# Nanobody swaps against a DUF4410 domain protein

An aspartate on one of the target's strands sits where three nanobody side chains meet: an arginine, a tryptophan and a leucine. Around it, helices and loops complete the site on this DUF4410 domain-containing protein from Pseudomonadota. All structures and binding effects described here are computed, and none is measured.

Target: MSKKKMLTAIVAVGLGMGVSHAAAQTAPCELHIWPAERMNSMTTGLLGGGLLDSALHGKKDARNKAQMASALDSPTQLDLLQSLDLKTLLSLPADIQVVRHEQPLERHSMNKVKTRRSDSKAACYSELIVADVFYQKAAIYGRSLKTLFMVRDFGSDDKIDFEYKAWGGNGLKLFPPKEGEDTVAALDELGTVFKKNFEEFAKNERTAVAARPKVAAK

Starting nanobody: QVQLQESGGGLVQAGGSLRLSCAASGRISSPRVMGWYRQAPGKERELVATITSGGDTDYADSVRGRFTIARDNAKNTVYLQMNSLNPEDTAVYYCNAYAWSGSGPGLGAYWGQGTQVTVSS

Predicted complex (target, then binder):
């Protein structure tokens, strides 16, 4: 429907020429974002995570992982990130364009690959990677969701100029739901805490980049 | 090409105030970080203050509480309000921006030429 109206209007010719020239400034910056595929769940009781403790909690951890994978699938992680003001949170250029990648990056490769993870040749290029999503319950400390994020700034030489990798982690009150409890509310909590984890990460990343200028004067 | 232009330096009596300004111009993305460094004669250049585009600040201990950094993102301009100046603040003050450029090397640190601040007793 909208494509036929756009074609019929012949709007692209006039707008394209005028808009392009009026916006002639620096080329748009790109922020590429990737979700995590891997979800982990660890429940430790008073037995401290030994063999017996693992046997007692294995089915619960498998159920938690399945619910997390459903509630925080790749499209959902990306939608949650894009619902935030990433430009302000990460102190990125005002005209940043977000480029989302539906396919998660393999966790193993994150320590090895030091080049761009996309084919983009943009001169202004940064990456935000969700590296891990981790549910944890300890008998004394309660339930939490932890999320590992990584930001990487690249120069024109395709080398990392600044990298910051850290956890955000916040408590859970509803997840995982017990039999008969409101499952929707518990799964929605995962999304809320995922965003809270990113806001925590982003605050620390801004502090790190502000302290970064170990810039050799040239 | 990217240019940073400092202004507002000069001579001031101890206890006085100055406000430095620095505007980044040319084909430059909004800097992630802008800041001020200073270099006194015979000393290494040192950080004074930085500010991110989101408003997070960092200060050298020697200026904390006396200096305030501020930024206007729309103008790519950073300011340093310097209060309660003392002779030890005498230095050349350099503007710095960490940014992507549309020309030259791309991502990097860009520097101004410096502005002299002299605090007399």
């Amino acid at each position: 429907m909208s494509k036929k109206k756009m074609l019929t209007a012949i709007v692209a010719v006039g707008l394209g020429m005028g808009v392009s020239h009026a916006a002639a400034q620096t080329a748009p910056c790109e922020l590429h974002i990737w979700p995590a595929e891997r979800m982990n769940s660890m429940t430790t009781g008073l037995l401290g995570g030994g063999l017996l403790d693992s046997a007692l909690h294995g089915k619960k951890d498998a159920r938690n992982k399945a619910q997390m994978a459903s509630a925080l699938d790749s499209p959902t992680q990306l939608d949650l990130l894009q619902s935030l003001d990433l430009k302000t949170l990460l102190s990125l250029p005002a005209d940043i364009q977000v480029v989302r990648h539906e396919q998660p990056l393999e966790r193993h490769s994150m320590n090895k690959v030091k080049t761009r993870r996309s084919d983009s040749k943009a001169a202004c290029y940064s990456e935000l990677i969700v590296a891990d999503v981790f549910y944890q319950k300890a008998a004394i400390y309660g339930r939490s969701l932890k999320t590992l994020f990584m930001v990487r700034d690249f120069g024109s030489d395709d080398k990392i100029d600044f990298e910051y990798k850290a956890w955000g982690g916040n408590g859970l009150k509803l997840f995982p739901p017990k039999e008969g409890e409101d499952t929707v509310a518990a799964l929605d909590e995962l999304g809320t805490v995922f965003k809270k984890n990113f806001e925590e990460f982003a605050k620390n990343e801004r502090t790190a980049v502000a302290a970064r200028p170990k810039v050799a004067a040239k | 090409q990217v240019q940073l232009q400092e202004s507002g330096g000069g001579l001031v009596q101890a206890g006085g105030s100055l406000r430095l300004s620095c505007a980044a111009s040319g084909r430059i993305s909004s800097p992630r970080v802008m800041g001020w460094y200073r270099q006194a004669p015979g000393k290494e250049r040192e950080l004074v203050a930085t500010i991110t585009s989101g408003g997070d600040t960092d200060y050298a201990d020697s200026v904390r509480g006396r200096f305030t950094i501020a930024r206007d993102n729309a103008k790519n301009t950073v300011y340093l309000q310097m209060n309660s100046l003392n002779p030890e603040d005498t230095a050349v003050y350099y503007c710095n921006a960490y940014a992507w450029s549309g020309s030259g090397p791309g991502l990097g640190a860009y520097w101004g030429q410096g502005t002299q601040v002299t605090v007399s007793s």

Numbering runs sequentially along each chain, with no antibody scheme. Every swap is in the binder, and each candidate is compared with the baseline, the best design up to that point.

## T50V+S101N

Problem: Is the predicted effect of T50V+S101N on affinity enhancing, neutral or detrimental?

Solution: Detrimental. In CDR2, T50 hydrogen-bonds to the backbone of target A210, which valine's side chain cannot do. S101 in CDR3 has no lasting contact. The candidate has no reliable pose, so neither swap can be singled out.

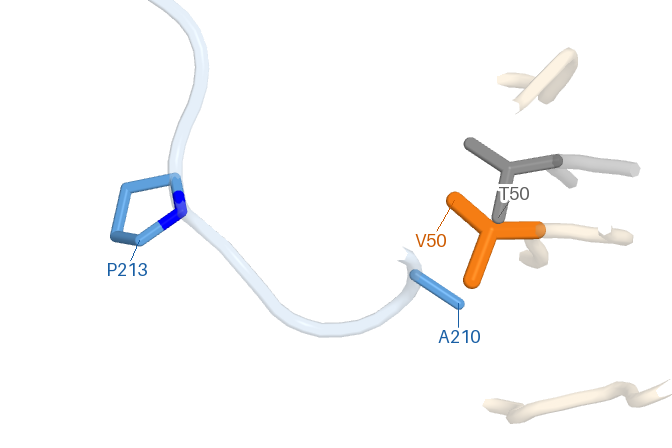
T50V near target A210 and P213, with the old side chain gray, the new one orange and target residues blue. The close-ups each come from a single predicted structure, whose polar contacts are dashed; the text counts only contacts that most of the models share.

## Y98F+S101D

Problem: With Y98F+S101D, is modelled binding tightened or loosened?

Solution: Greatly loosened, by the look of it. Y98 in CDR3 hydrogen-bonds to target D161 and lies against D161, V209 and R212. Phenylalanine lacks the hydroxyl, while D101 adds negative charge to a loop facing target aspartates. Either could matter, and the pose is too uncertain to tell.

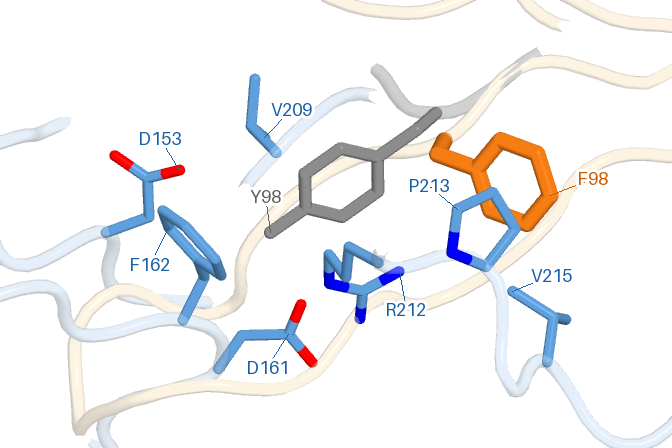
Y98F laid onto the baseline pose, near target D161, V209 and R212.

## W100F

Problem: Is predicted binding lower or higher after W100F?

Solution: Much lower. W100 in CDR3 rests against target P93, C124 and D153 and hydrogen-bonds to the backbone of F154. Phenylalanine is smaller and has no ring NH to donate, which probably explains why no convincing pose emerges.

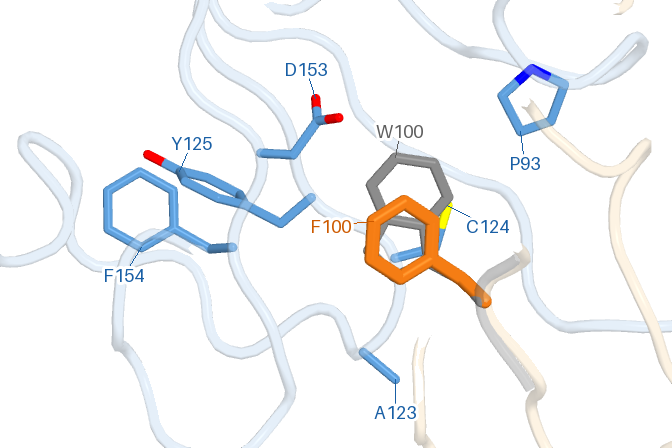
W100F laid onto the baseline pose, near target P93, C124, D153 and F154.

## D56L

Problem: Is D56L expected to disrupt association with the target?

Solution: Yes. D56 in CDR2 lies against target R206 and forms a salt bridge with it. Leucine gives up the charge and may offer too little in exchange, though its own placement is uncertain.

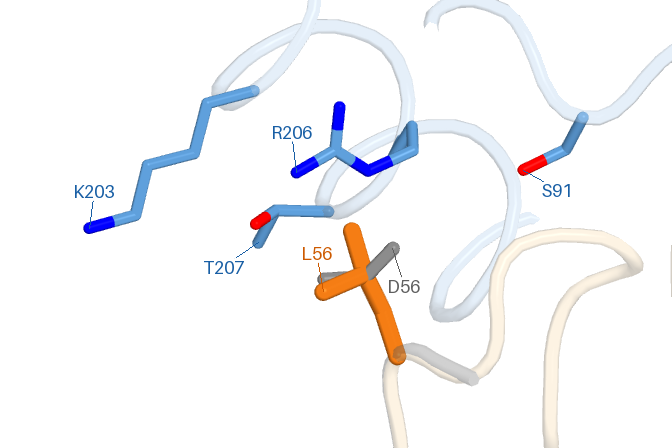
D56L laid onto the baseline pose, near target R206.

## G54A+D56W

Problem: Which way does predicted affinity move with G54A+D56W?

Solution: Upward. In CDR2, G54 only grazes target S91, whereas alanine's methyl group reaches T88. W56 gives up the salt bridge but stays against target R206, as a broad aromatic ring often does with arginine. Binder T50 loses its hydrogen bond to target A210. The credit cannot be divided, and both swaps enter the baseline.

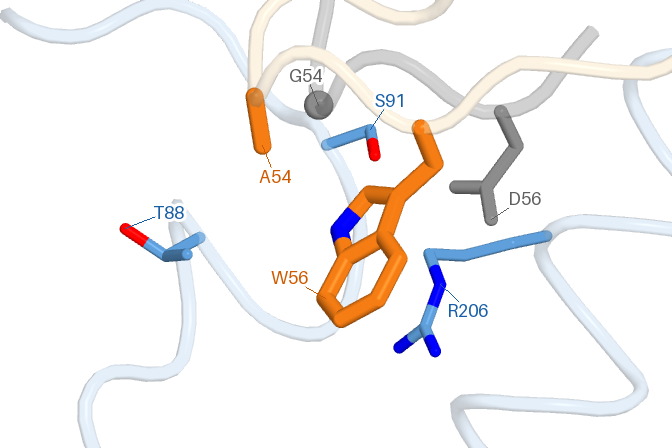
G54A+D56W beside target T88, S91 and R206.

## V33K

Problem: How is V33K predicted to affect affinity: is it enhancing, neutral or detrimental?

Solution: Strongly detrimental. V33 in CDR1 sits against target V209 and A210, a small nonpolar patch on a helix. A long, charged lysine likely fits poorly there, and the candidate finds no dependable pose.

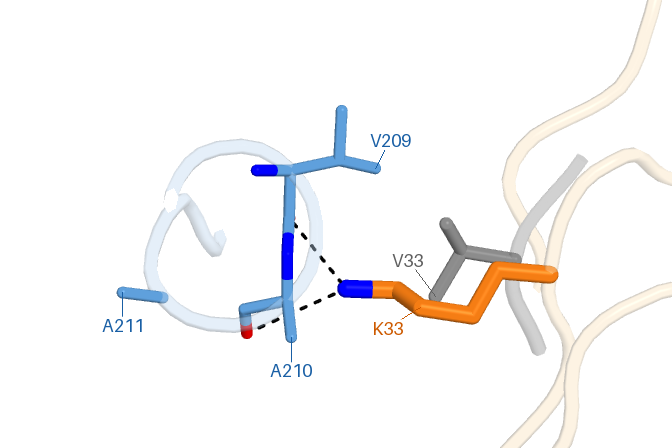
V33K beside target V209 and A210.

## P105G

Problem: Does P105G tighten or loosen binding in the model?

Solution: It appears to loosen it. The backbone of P105 in CDR3 hydrogen-bonds with target S156, while G105 keeps no stable contact. Proline's rigidity may help position the loop. Elsewhere, binder R27 reaches target A24, and T50 leaves target A210.

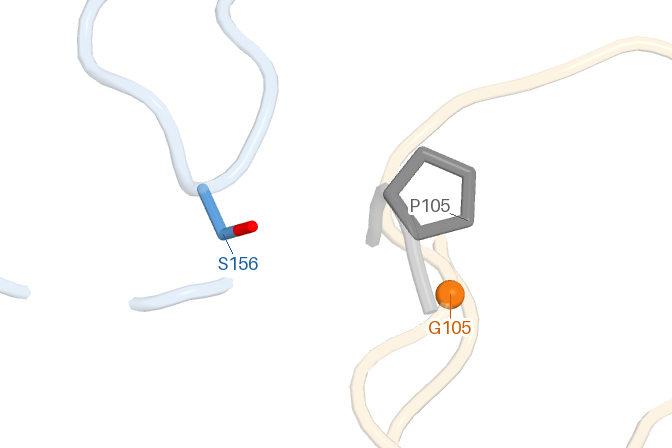
P105G near target S156.

## G26A+R32G

Problem: After G26A+R32G, is computed binding lower or higher?

Solution: Far lower. Both positions are in CDR1, where G26 has no persistent contact. R32 forms salt bridges with target D153 and E205, hydrogen-bonds to the L90 and S91 backbones, and touches L92 and V209. Losing that network is the likelier cause, but the swaps come together and yield no trustworthy pose.

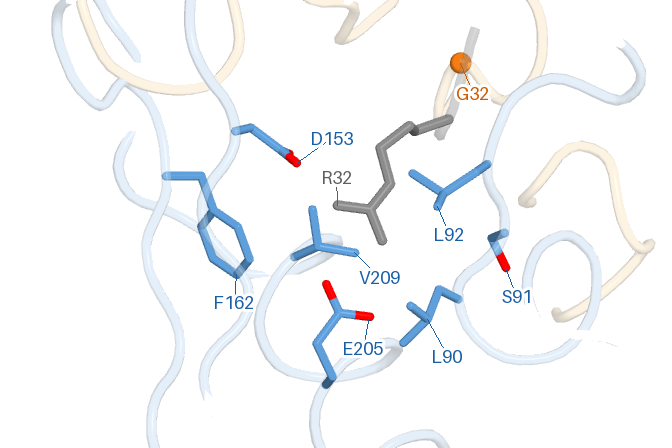
R32G laid onto the baseline pose, near target L90, S91, D153 and E205.

## L107K

Problem: Does the model suggest that L107K disrupts association?

Solution: Yes, severely. L107 in CDR3 covers target D153, F154, G155 and D161. The aspartates might seem to invite lysine, yet no reliable pose results. This spot probably needs leucine's branched, nonpolar bulk more than an opposite charge.

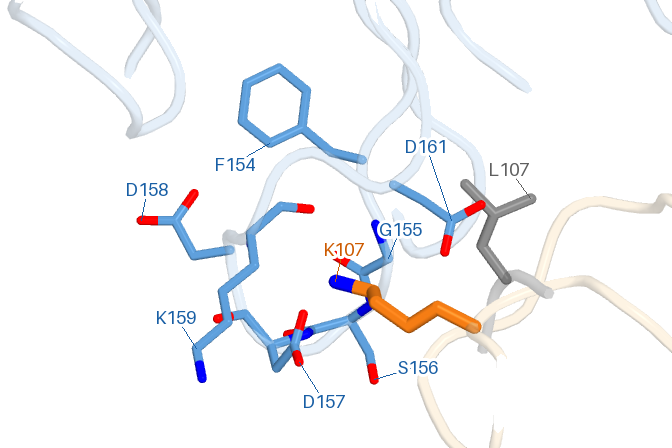
L107K laid onto the baseline pose, near target F154, G155 and D161.

## S53G

Problem: In which direction is affinity expected to move with S53G?

Solution: Downward. S53 in CDR2 hydrogen-bonds to the backbone of target S91. Glycine has no hydroxyl and holds no steady contact, so the missing bond is a plausible cause.

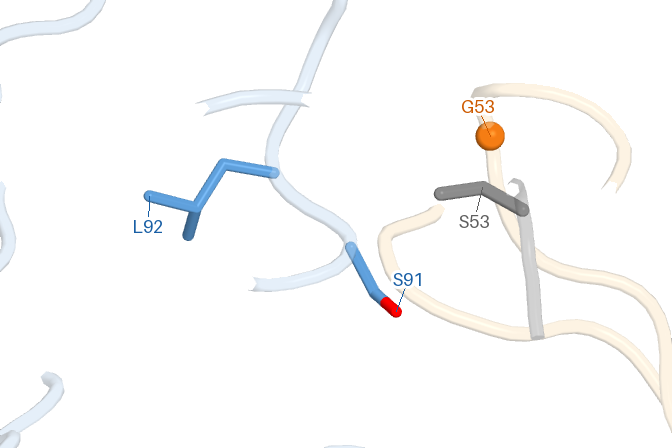
S53G near target S91 and L92.

## Y98L

Problem: Would the predictions class Y98L as enhancing, neutral or detrimental?

Solution: Strongly detrimental. In this baseline, Y98 hydrogen-bonds to target D153 and D161 and leans on V209 and R212. Leucine has neither ring nor hydroxyl, and its pose is unresolved. Together with the Y98F candidate, this suggests that nonpolar bulk alone is insufficient.

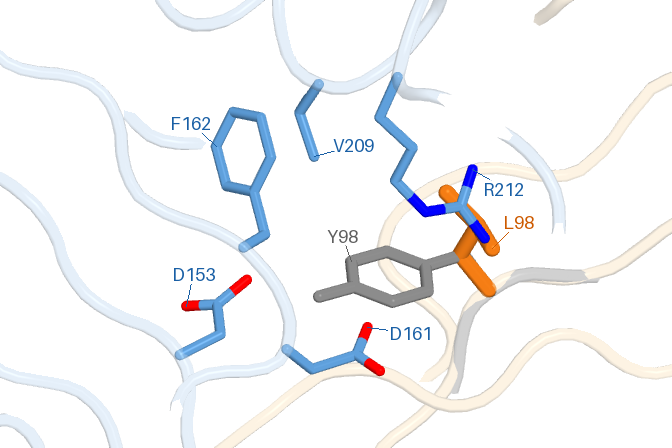
Y98L laid onto the baseline pose, near target D153, D161, V209 and R212.

## S29Y

Problem: With S29Y, is predicted binding tightened or loosened?

Solution: Greatly tightened, it seems. Serine at this CDR1 position only brushes target C29 and P93. Tyrosine extends to target T26, C29 and C124 and hydrogen-bonds to the A27 backbone, apparently filling surface that serine cannot reach.

Binder W100 trades target P93 for L92 and S126, and W111 gains target A216. Binder T50 and T52 lose contacts with target A210 and S91, respectively. S29Y joins the baseline.

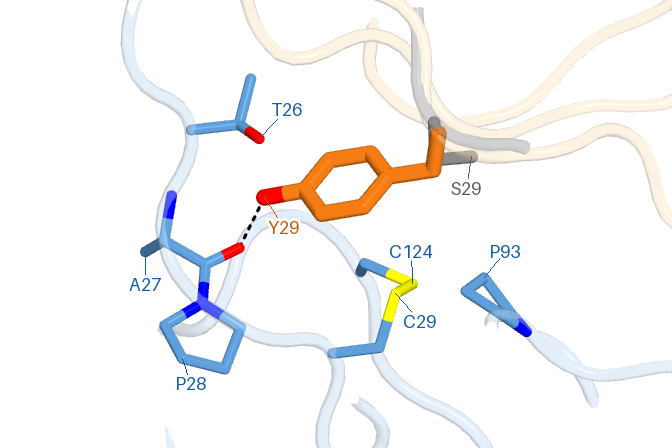
S29Y beside target T26, A27, C29 and C124.

## R32K+S53R

Problem: Is modelled binding lower or higher after R32K+S53R?

Solution: Much lower. K32 keeps both salt bridges, to target D153 and E205, but loses the L90 backbone bond and trades contact with L92 for S91. R53 spreads over target S91 through A94 without serine's backbone bond. Binder Y98 also loses its bond to target D153, and W100 leaves target S126. Charge and extra contact may not replace well-placed hydrogen bonds, although neither swap is isolated.

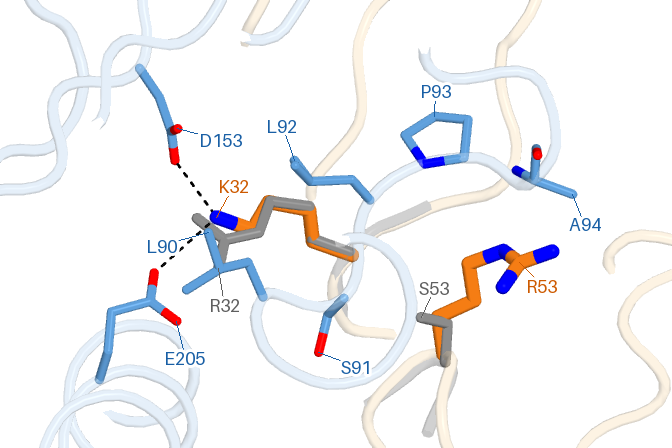
R32K+S53R near target L90, S91, P93, D153 and E205.

## T52Y+L107A

Problem: Is association predicted to be disrupted by T52Y+L107A?

Solution: Yes. T52 in CDR2 makes only glancing contact, while Y52 lies against target S91, R206 and A210 and bonds to the R206 backbone. Binder R32 and S53 gain bonds to target S91 too. However, A107 scarcely reaches target D161 and leaves D153 and F154, while binder W100 and W111 each lose a contact. Shrinking the leucine may outweigh the gains, but tyrosine's own effect is unknown.

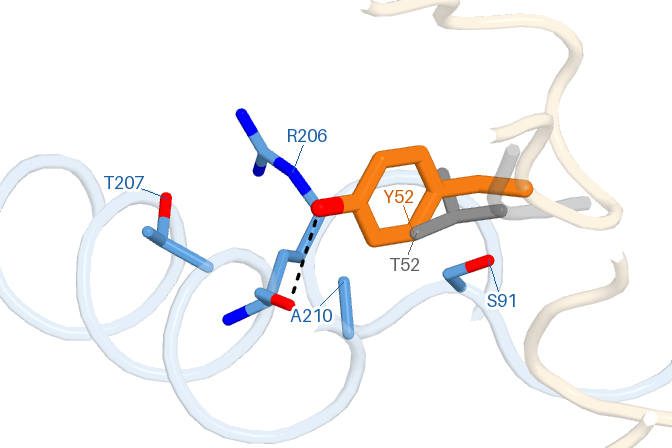
T52Y beside target S91, R206 and A210.

## W56D+A109D

Problem: Where does computed affinity go with W56D+A109D?

Solution: Sharply upward. D56 restores the salt bridge to target R206. In CDR3, A109 only skims target R212 and V215, whereas D109 forms salt bridges with R212 and K214 and hydrogen-bonds to the V215 backbone. Both acids meet basic residues, a likely reason for the gain, though their shares are unknown.

Among smaller shifts, binder Y29 gains target P93, R32 gains bonds to target S91, and Y98 loses its bond to target D153. Both swaps enter the baseline.

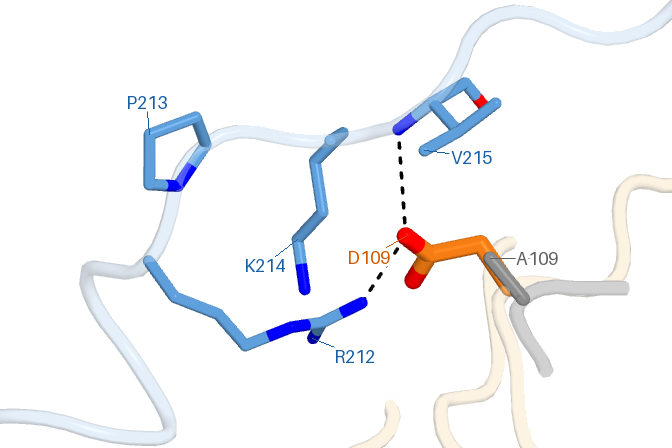
A109D beside target R212, K214 and V215.

## Y98I+P105I

Problem: Is Y98I+P105I enhancing, neutral or detrimental for predicted affinity?

Solution: Strongly detrimental. I98 still meets target V209 and R212 but loses D161, hydrogen bond included. Position 105 makes only faint contact before and after. Binder Y29 also shifts from target T26, A27 and C124 toward D95. The result fits a need for tyrosine's hydroxyl at 98, although I105 could contribute.

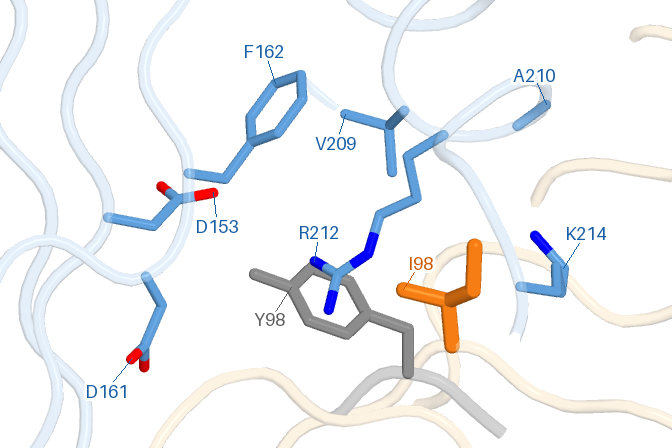
Y98I near target D161, V209 and R212.

## R32K+P105G

Problem: Is binding expected to tighten or loosen with R32K+P105G?

Solution: To loosen, by the look of it. K32 keeps the salt bridge to target D153 and the L90 backbone bond, but loses the E205 bridge and the hydrogen bonds to S91. Lysine's single amino group probably cannot serve as many partners as arginine's guanidinium. G105 just grazes target A123, and binder Y29 shifts toward target D95 here too. P105G is also unfavorable alone in an earlier baseline, so both swaps may contribute.

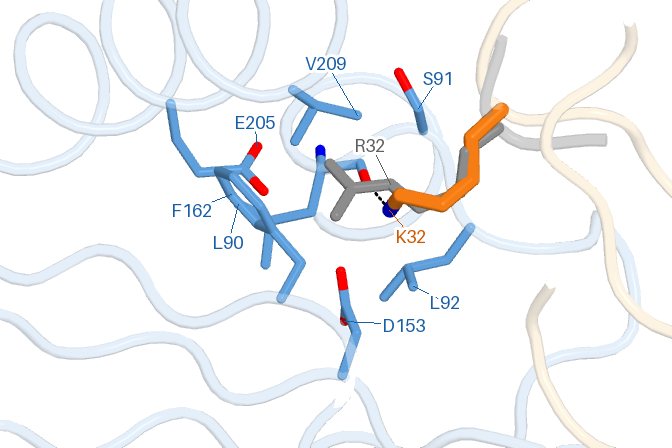
R32K near target L90, S91, D153 and E205.

## S53N

Problem: After S53N, is predicted binding lower or higher?

Solution: Neither; it is essentially the same. Asparagine touches target S91 and hydrogen-bonds to the L92 backbone in place of S91's, while binder A54 loses contact with target R206. One backbone bond seems to substitute for the other. The baseline keeps serine.

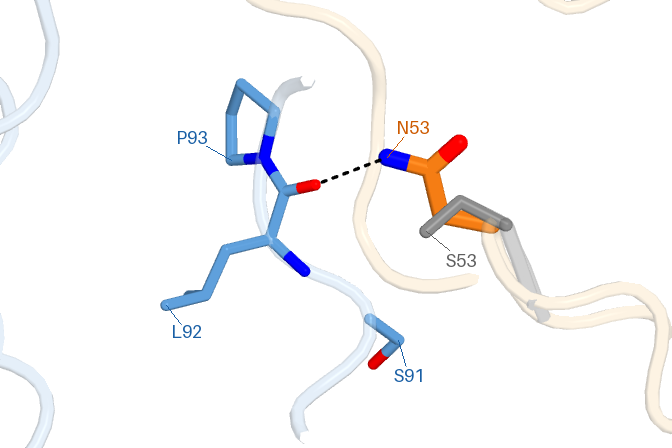
S53N beside target S91, L92 and P93.

## The resulting design

The best design carries S29Y+G54A+A109D, with position 56 back to its original aspartate. It is predicted to bind far better than the start, and its interface is modelled with confidence.

Final nanobody: QVQLQESGGGLVQAGGSLRLSCAASGRIYSPRVMGWYRQAPGKERELVATITSAGDTDYADSVRGRFTIARDNAKNTVYLQMNSLNPEDTAVYYCNAYAWSGSGPGLGDYWGQGTQVTVSS

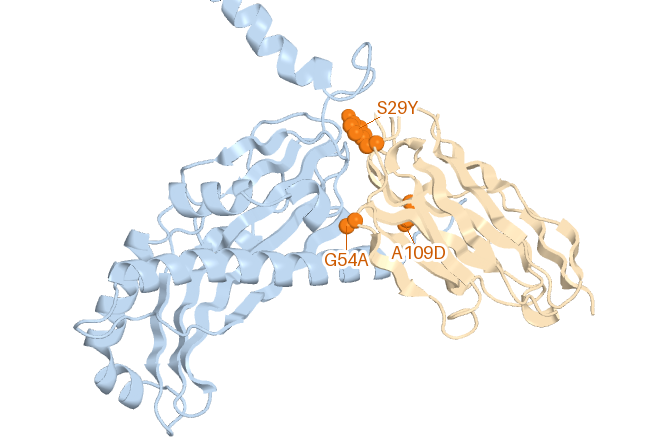
The final complex, with the target pale blue, the binder pale orange and side chains that differ from the start as orange spheres.

## What this target wants

At the center, the predictions favor binder R32 bridging target D153 and E205 while bonding to the L90 and S91 backbones. They also favor Y98 with its hydroxyl on target D161, W100 bonded to the target F154 backbone, and nonpolar L107 and V33 fitted against a strand and a helix, respectively.

Around that core, they favor tyrosine at 29 reaching target C29 and C124, a small hydrogen-bonding side chain at 53, and proline at 105. The support for A54 against target T88, D56 facing target R206, and D109 facing target R212 and K214 comes from paired swaps. Tryptophan at 56 also appears workable alongside A54.

The predictions argue against lysine at 33 or 107, phenylalanine at 100, leucine at 56, and glycine at 53 or 105. Every candidate that replaces R32 or Y98 also fares worse, even with a similar side chain. The largest predicted gains come from candidates that keep this core and give a lightly engaged position a side chain matched to the target surface beside it.